# Mutating a nanobody against a chagasin-domain protein

The target is a proteinase inhibitor I42 chagasin domain-containing protein from Phnomibacter, possibly a single domain of it.

Target sequence: MRITLHIGESKTILLQKEAVGGYNWQLQNPDEESLQISTSILPAKSKVIGAGAVLEVKITATKKGTFLLLATYCRSWEKQAAKVQQYEVVVL

Starting nanobody, numbered sequentially along the chain: QVQLVESGGGLVQAGGSLRLSCAASGSISRFPILGWYRQAPGKQRELVAAIVNGDLLAYADSVKGRFTLSRDNAKNTVYLQMNSLKPEDTAVYYCNVRGRRSYWGQGTQVTVSS

Predicted structure:
Amino acid sequence: MRITLHIGESKTILLQKEAVGGYNWQLQNPDEESLQISTSILPAKSKVIGAGAVLEVKITATKKGTFLLLATYCRSWEKQAAKVQQYEVVVL
Amino acid sequence: QVQLVESGGGLVQAGGSLRLSCAASGSISRFPILGWYRQAPGKQRELVAAIVNGDLLAYADSVKGRFTLSRDNAKNTVYLQMNSLKPEDTAVYYCNVRGRRSYWGQGTQVTVSS
């Protein structure tokens, strides 16, 4: 998925997490000088049992370039991620 | 600063195997993210496989079960074993290490013929 930002702009992405099983999303910032990443947990509004919460990821651009943001979904004890998401962040 | 050099690409028939190597000019153990990306003509560069925070393996769904990422810290080398190759795996494969900054290799061509 591609995200296009101008310097000083922010974009929010939403990642679904299950309420049970110990799975969490981890974000790997590709360039801390160019992107600021913050996260917060939002309550899920699903009626599905075990739907859990939504991770809100705010990406703020500070330098021009093209960056690959990686998100991994795993339990803390596992050695292979159950899900991986990639975002191409283009800062103009 | 680190330099990365990929090798092991080439032409292979569908169902075949290749092993990619990425030699780093310095210690790879200091980078929290090591991996491989690929780019086919007209497509965006996409994740193939990564080692995150020293030991978490992340694979793209399209390669799970077929590709294995590994590393040798003593040799400062990252490997990608590619089995059961498909024509859809045809791309330039790039080695990547990430810490406070990202470093990329020059790429190695993998071509899978049907």

All structures and binding outcomes here are predicted by computation, and none comes from an assay.

## 1. What does R98N + R100S + S102T do in CDR3?

This candidate is superior by the score and becomes the parent sequence. Binder Asn98 keeps arginine's hydrogen bond to the target's Leu68 backbone and also rests against Pro30 and Leu68. Thr102 trades a bond to the target's Pro30 backbone for packing with Leu68, while Ser100 stays peripheral. Closer packing may outweigh the framework's lost bonds to target Gln86, though no single mutation can take the credit.

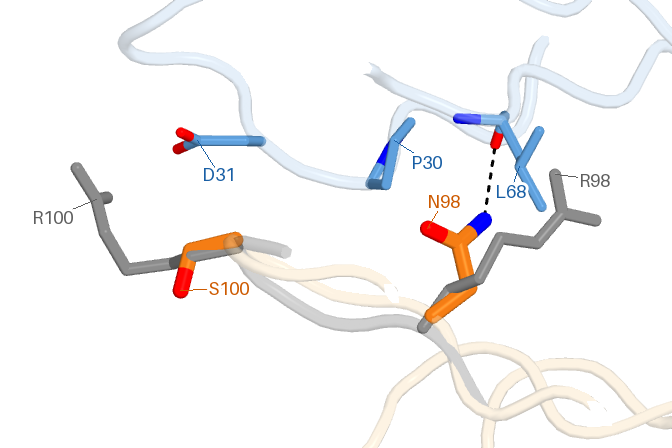
R98N and R100S near target Pro30, Asp31 and Leu68, with the old binder laid onto the new pose, old side chains gray, new ones orange and target residues blue. Dashes in these pictures mark polar contacts in a single prediction; some don't hold up in repeat predictions, and the text doesn't count them.

## 2. How does D55S + N98Y + R101S compare?

It is inferior by the score, so the parent sequence stays. Serine at binder position 55 gives up a salt bridge to target Lys79, and Tyr98 loses the target's Pro30 and the bond to its Leu68 backbone. Either loss could matter. Binder residue 101 has no consistent contact before or after.

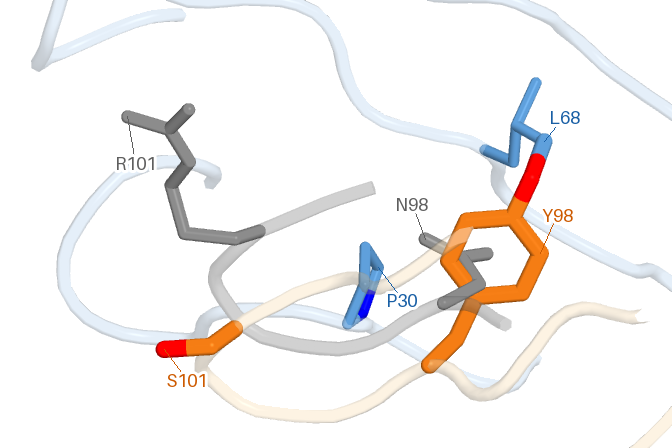
N98Y and R101S, with target Pro30 and Leu68.

## 3. What follows from V52H + L57Q + T102S?

The score rates this candidate inferior. Binder His52 adds a hydrogen bond to target Gln28, but Gln57 no longer leans on target Gln80, and Ser102, lacking threonine's methyl group, only grazes target Leu68. The new polar contact apparently does not repay the lost packing.

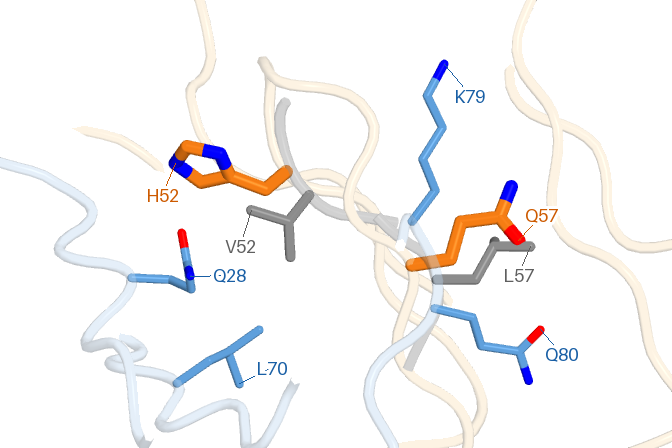
L57Q and V52H, with target Gln28, Leu70, Lys79 and Gln80.

## 4. How does CDR2 take V52L + L56Y + Y59T?

The result is far inferior by the score, with no reliable binding arrangement predicted. In the parent sequence, Val52 meets target Gln28, Tyr59 meets target Gln80, and Leu56 nestles among the target's Thr72, Cys74, Lys79, Gln80 and Ala81. All these supports change together, so the cause cannot be singled out.

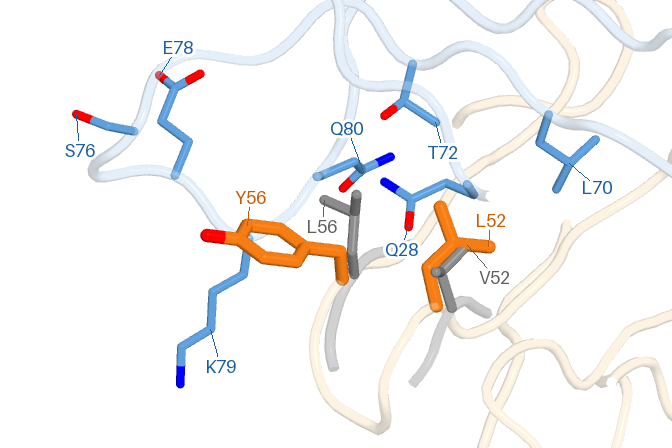
L56Y and V52L, with target Gln28, Leu70, Thr72, Lys79 and Gln80.

## 5. What about V52I + D55T?

By the score this pair is superior, and it becomes the parent sequence. Binder Ile52, one carbon larger than valine, keeps target Gln28 and reaches Leu70 as well. Thr55 merely brushes target Lys79, so the salt bridge there is dispensable in this combination. The added hydrophobic contact is a plausible source of the gain.

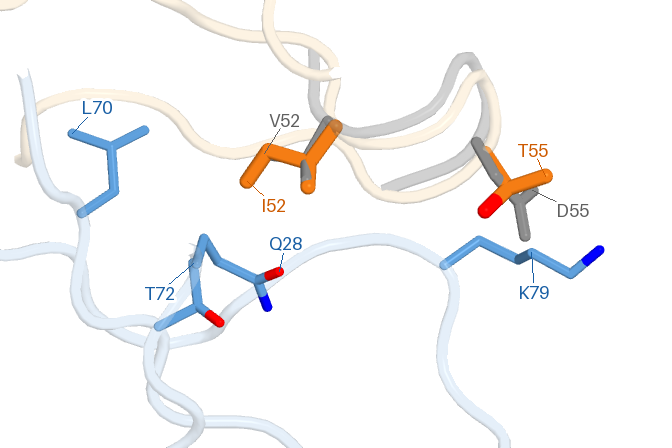
V52I and D55T, with target Gln28, Leu70, Thr72 and Lys79.

## 6. What happens with L56Q alone?

The candidate is inferior by the score. Binder Gln56 hydrogen-bonds to the target's Gln28 and Thr72 but gives up leucine's packing with Cys74, Lys79, Gln80 and Ala81. Its neighbor Leu57 also lets go of target Gln80. This site seems to value a well-fitted nonpolar side chain above extra hydrogen bonds.

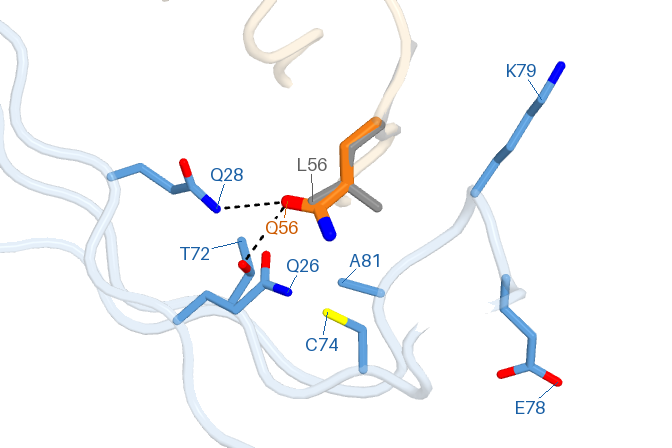
L56Q, with target Gln28, Thr72, Cys74, Lys79 and Ala81.

## 7. Where does P32T + A58D + N98E lead?

It leads to a far inferior score and no dependable model of the complex. In the parent sequence, Pro32 skims target Pro30, Ala58 lies against target Val84, and Asn98 sits by target Pro30 and Leu68. Charged carboxylates beside those nonpolar residues could be costly to shield from water, though that is only an inference.

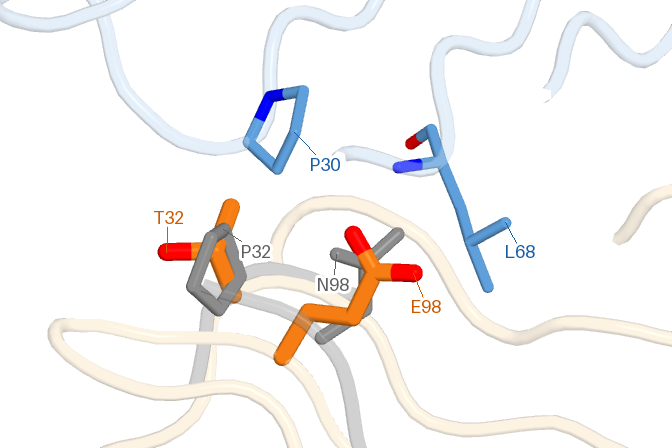
N98E and P32T laid onto the earlier pose, with target Pro30 and Leu68.

## 8. How do the isomer swaps L56I + L57I fare?

They are far inferior by the score. Binder Ile56 retains only target Cys74 from leucine's cluster. Ile57 keeps the backbone hydrogen bonds to target Lys79 and Ala81 but loses Gln80. Isoleucine branches closer to the backbone than leucine, which suggests that shape matters here as well as hydrophobicity.

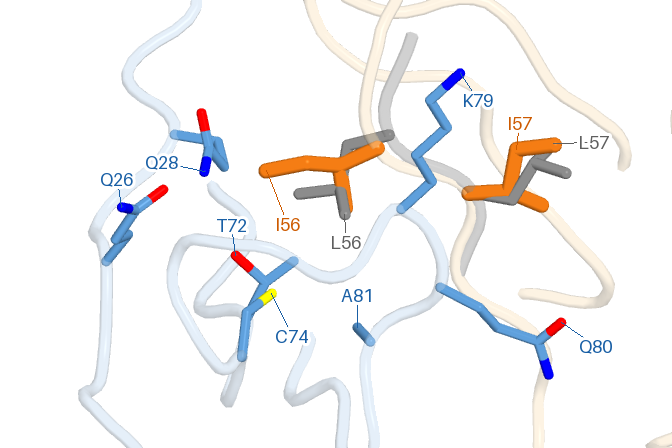
L56I and L57I, with target Thr72, Cys74, Lys79, Gln80 and Ala81.

## 9. What is the effect of P32A + L56N + L57I?

This candidate scores as far inferior, and its placement on the target is uncertain. Alanine replaces a binder proline that makes little contact, while the other mutations remove both CDR2 leucines beside the target's Lys79 to Ala81 loop. Losing their fit is the likelier explanation.

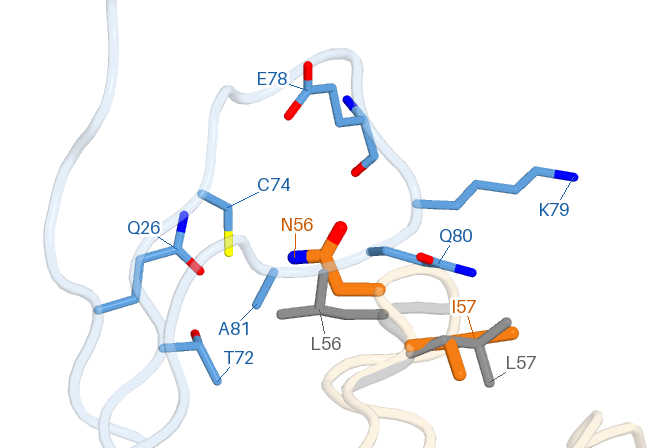
L56N and L57I, with target Thr72, Cys74, Lys79, Gln80 and Ala81.

## 10. What does I52V + T55D + G99S change?

The score places it below the parent sequence, as the inferior design. Binder Val52 falls short of target Leu70, and the restored Asp55 does not recover its salt bridge to target Lys79. Ser99, like glycine, only skirts target Pro30 and Asp31. The outcome fits a preference for Ile52 without isolating it.

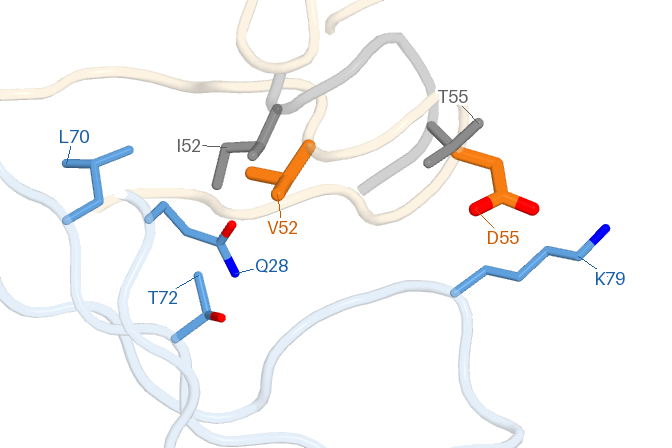
I52V and T55D, with target Gln28, Leu70, Thr72 and Lys79.

## 11. How does L56F + L57K + G99Y perform?

It comes out inferior by the score. Binder Phe56 reaches the same target residues as leucine. Lys57 keeps the backbone bonds but loses target Gln80, and Tyr99 makes only glancing contact with target Pro30. Thr102 even gains a bond to the target's Thr66 backbone, so the contacts explain the decline only in part.

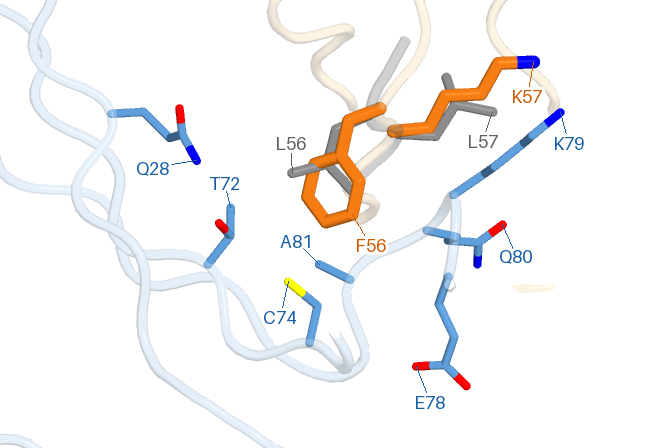
L56F and L57K, with target Thr72, Cys74, Lys79, Gln80 and Ala81.

## 12. What does N98Y do by itself?

This mutation is far inferior by the score. Binder Tyr98 preserves asparagine's contacts with target Pro30 and Leu68 and adds Phe67, while binder Ile33 loses target Gln28. The ring may displace the neighboring CDR1, but the contacts alone do not account for so large a drop.

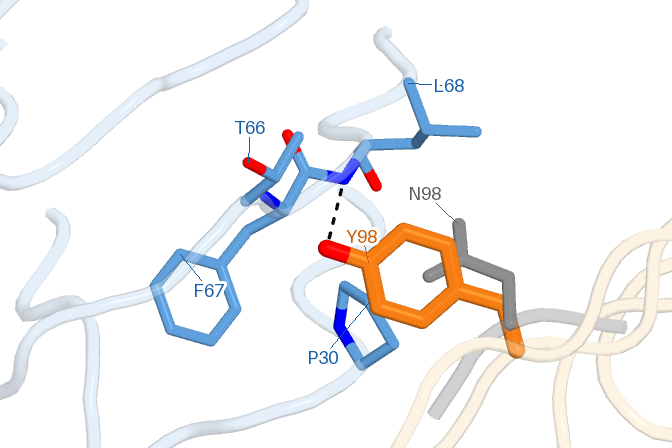
N98Y, with target Pro30, Thr66, Phe67 and Leu68.

## 13. What comes of A58I?

A far inferior score results. Binder Ile58 keeps alanine's contact with target Val84 and adds Thr72, but Ile52 loses target Leu70. The larger side chain probably props CDR2 away from the target's strands, gaining a local contact at the expense of the wider fit.

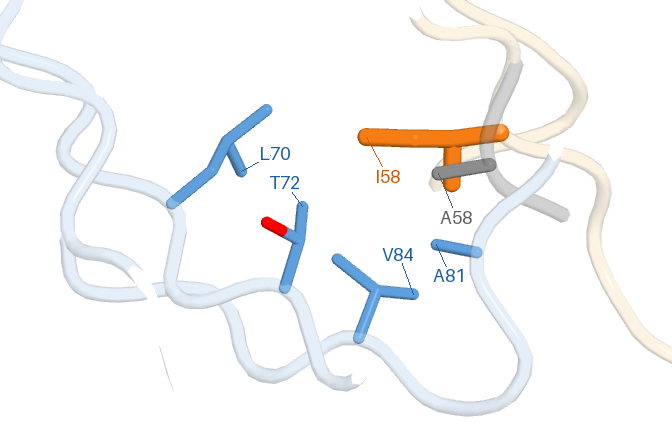
A58I, with target Leu70, Thr72, Ala81 and Val84.

## 14. How does CDR1 respond to P32D?

The candidate is superior by the score and becomes the parent sequence. Binder Pro32 only grazes target Pro30, and Asp32 lies near target Glu32, a pairing of like charges that cannot itself explain the gain.

Elsewhere, binder Gly99 now forms backbone hydrogen bonds with target Pro30 and Glu32, and framework Arg45 meets target Leu68. The binder's Ile33 and Ile52 lose target Leu70, and Asn98 loses its hydrogen bond. Removing the rigid proline may let the loops resettle, with CDR3 closer to the target's acidic loop.

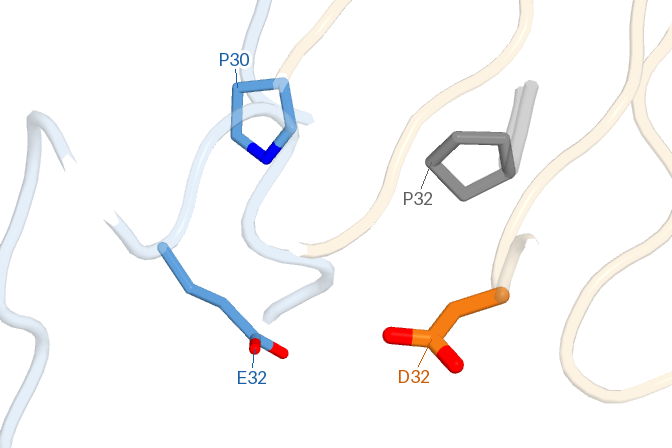
P32D, with target Pro30 and Glu32.

## 15. What does I52H + G99L bring?

It is far inferior by the score, and no trustworthy complex emerges. In the parent sequence, Ile52 rests on target Gln28 and Gly99 pairs with the target's backbone. Leucine may deny CDR3 the close approach that glycine allows, but histidine at 52 also appears in inferior candidate 3 and may share the blame.

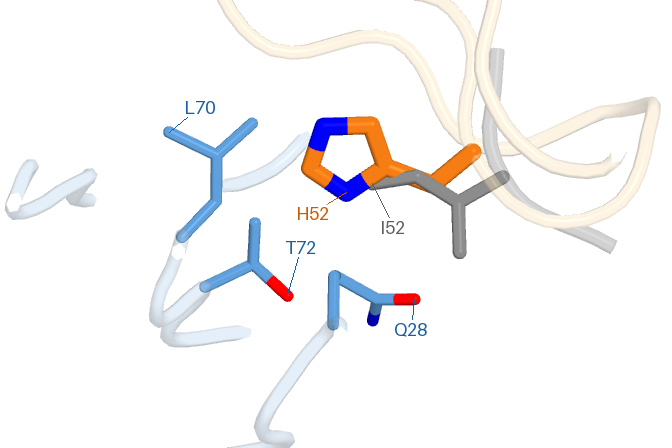
I52H, with target Gln28, Leu70 and Thr72.

## 16. How does L56D + S100Y + R101Y turn out?

The score marks it far inferior, with the binding mode unresolved. In the parent sequence, Ser100 makes backbone bonds with target Glu32 and Glu33, and Arg101 forms salt bridges with target Asp31 and Glu33. The mutations remove that positive charge and put a negative one in place of the snug Leu56, plausibly disturbing both CDR2 and CDR3.

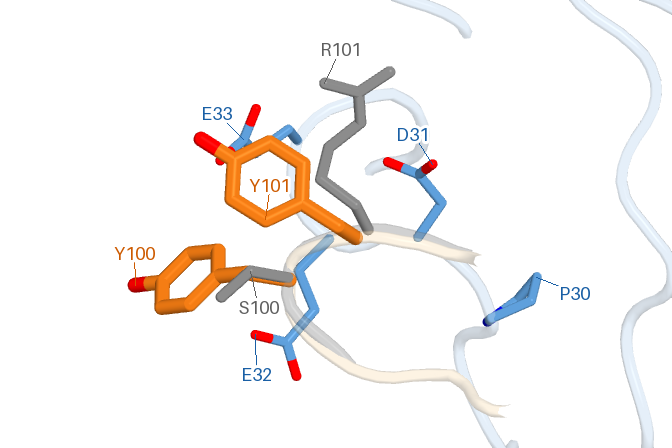
S100Y and R101Y laid onto the earlier pose, with target Pro30, Asp31, Glu32 and Glu33.

## 17. What happens with L57F + Y59K + R101H?

This combination is far inferior by the score. Binder Phe57 preserves the backbone bonds to target Lys79 and Ala81, but Lys59 has only a light touch on target Gln80, where tyrosine sits firmly. His101, shorter than arginine and mostly uncharged, hydrogen-bonds to target Glu33 but loses the salt bridges. Both losses probably contribute.

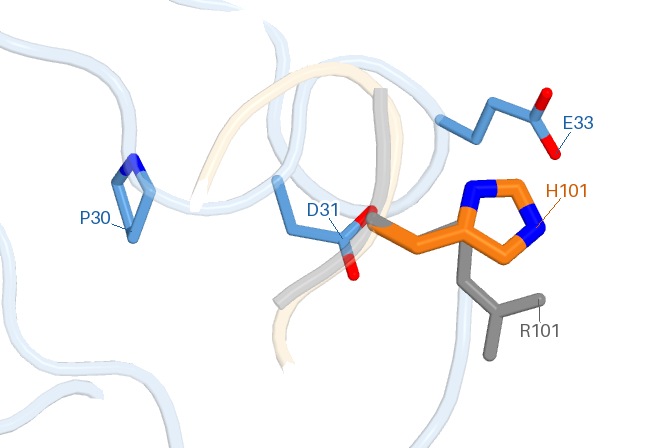
R101H, with target Pro30, Asp31 and Glu33.

## 18. What is the result of L56W?

By the score it is far inferior, and the model finds no convincing way to dock it. Tryptophan's double ring is probably too bulky for the space that binder Leu56 fills between target Thr72, Cys74 and the Lys79 to Ala81 loop.

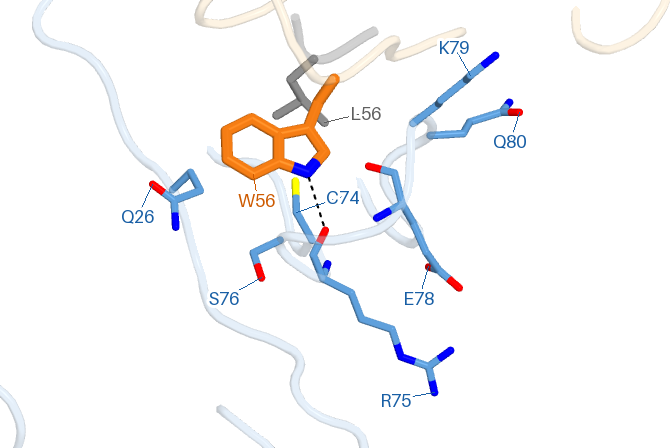
L56W, with target Cys74, Glu78, Lys79 and Gln80.

## What the predictions favor for this target

The best design is candidate 14, which carries P32D + V52I + D55T + R98N + R100S + S102T. It is far superior to the start by the score, and its interface is predicted with confidence.

Final sequence: QVQLVESGGGLVQAGGSLRLSCAASGSISRFDILGWYRQAPGKQRELVAAIINGTLLAYADSVKGRFTLSRDNAKNTVYLQMNSLKPEDTAVYYCNVNGSRTYWGQGTQVTVSS

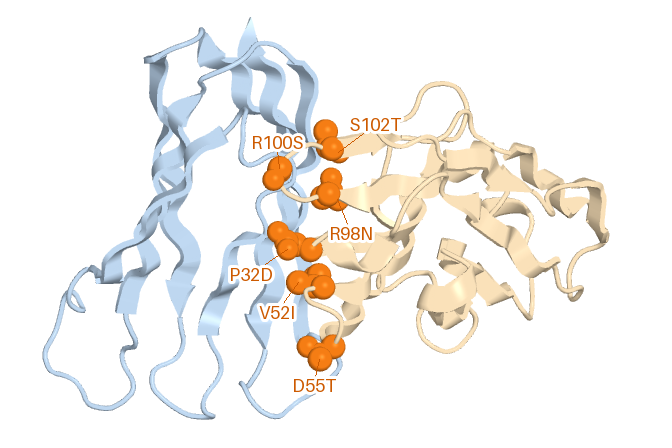
The final complex, with the target pale blue, the binder pale orange and the side chains that differ from the start as orange spheres.

In CDR2, the predictions favor leucine at 56, fitted against target Thr72, Cys74 and the Lys79 to Ala81 loop, with the Leu57 backbone bonded to that loop. They also favor a small Ala58 against target Val84 and, less directly, Ile52 at target Gln28 and Tyr59 at target Gln80. The framework's Tyr37, Arg45, Leu47 and Trp104 cover the target's strands around Leu68, Leu70, Val84 and Gln86.

Along the target's Pro30 to Glu33 loop, the favored CDR3 has compact residues: Asn98 and Thr102 for packing, and Gly99 and Ser100 for backbone hydrogen bonds. A positive Arg101 complements the target's Asp31 and Glu33. In CDR1, aspartate is preferred to proline at 32, apparently through an indirect effect.

The clearest things to avoid are glutamine or tryptophan at binder position 56, isoleucine at 58 and tyrosine at 98, each unfavorable on its own. Added contacts tend not to help the predicted binding when they come at the cost of the surrounding fit.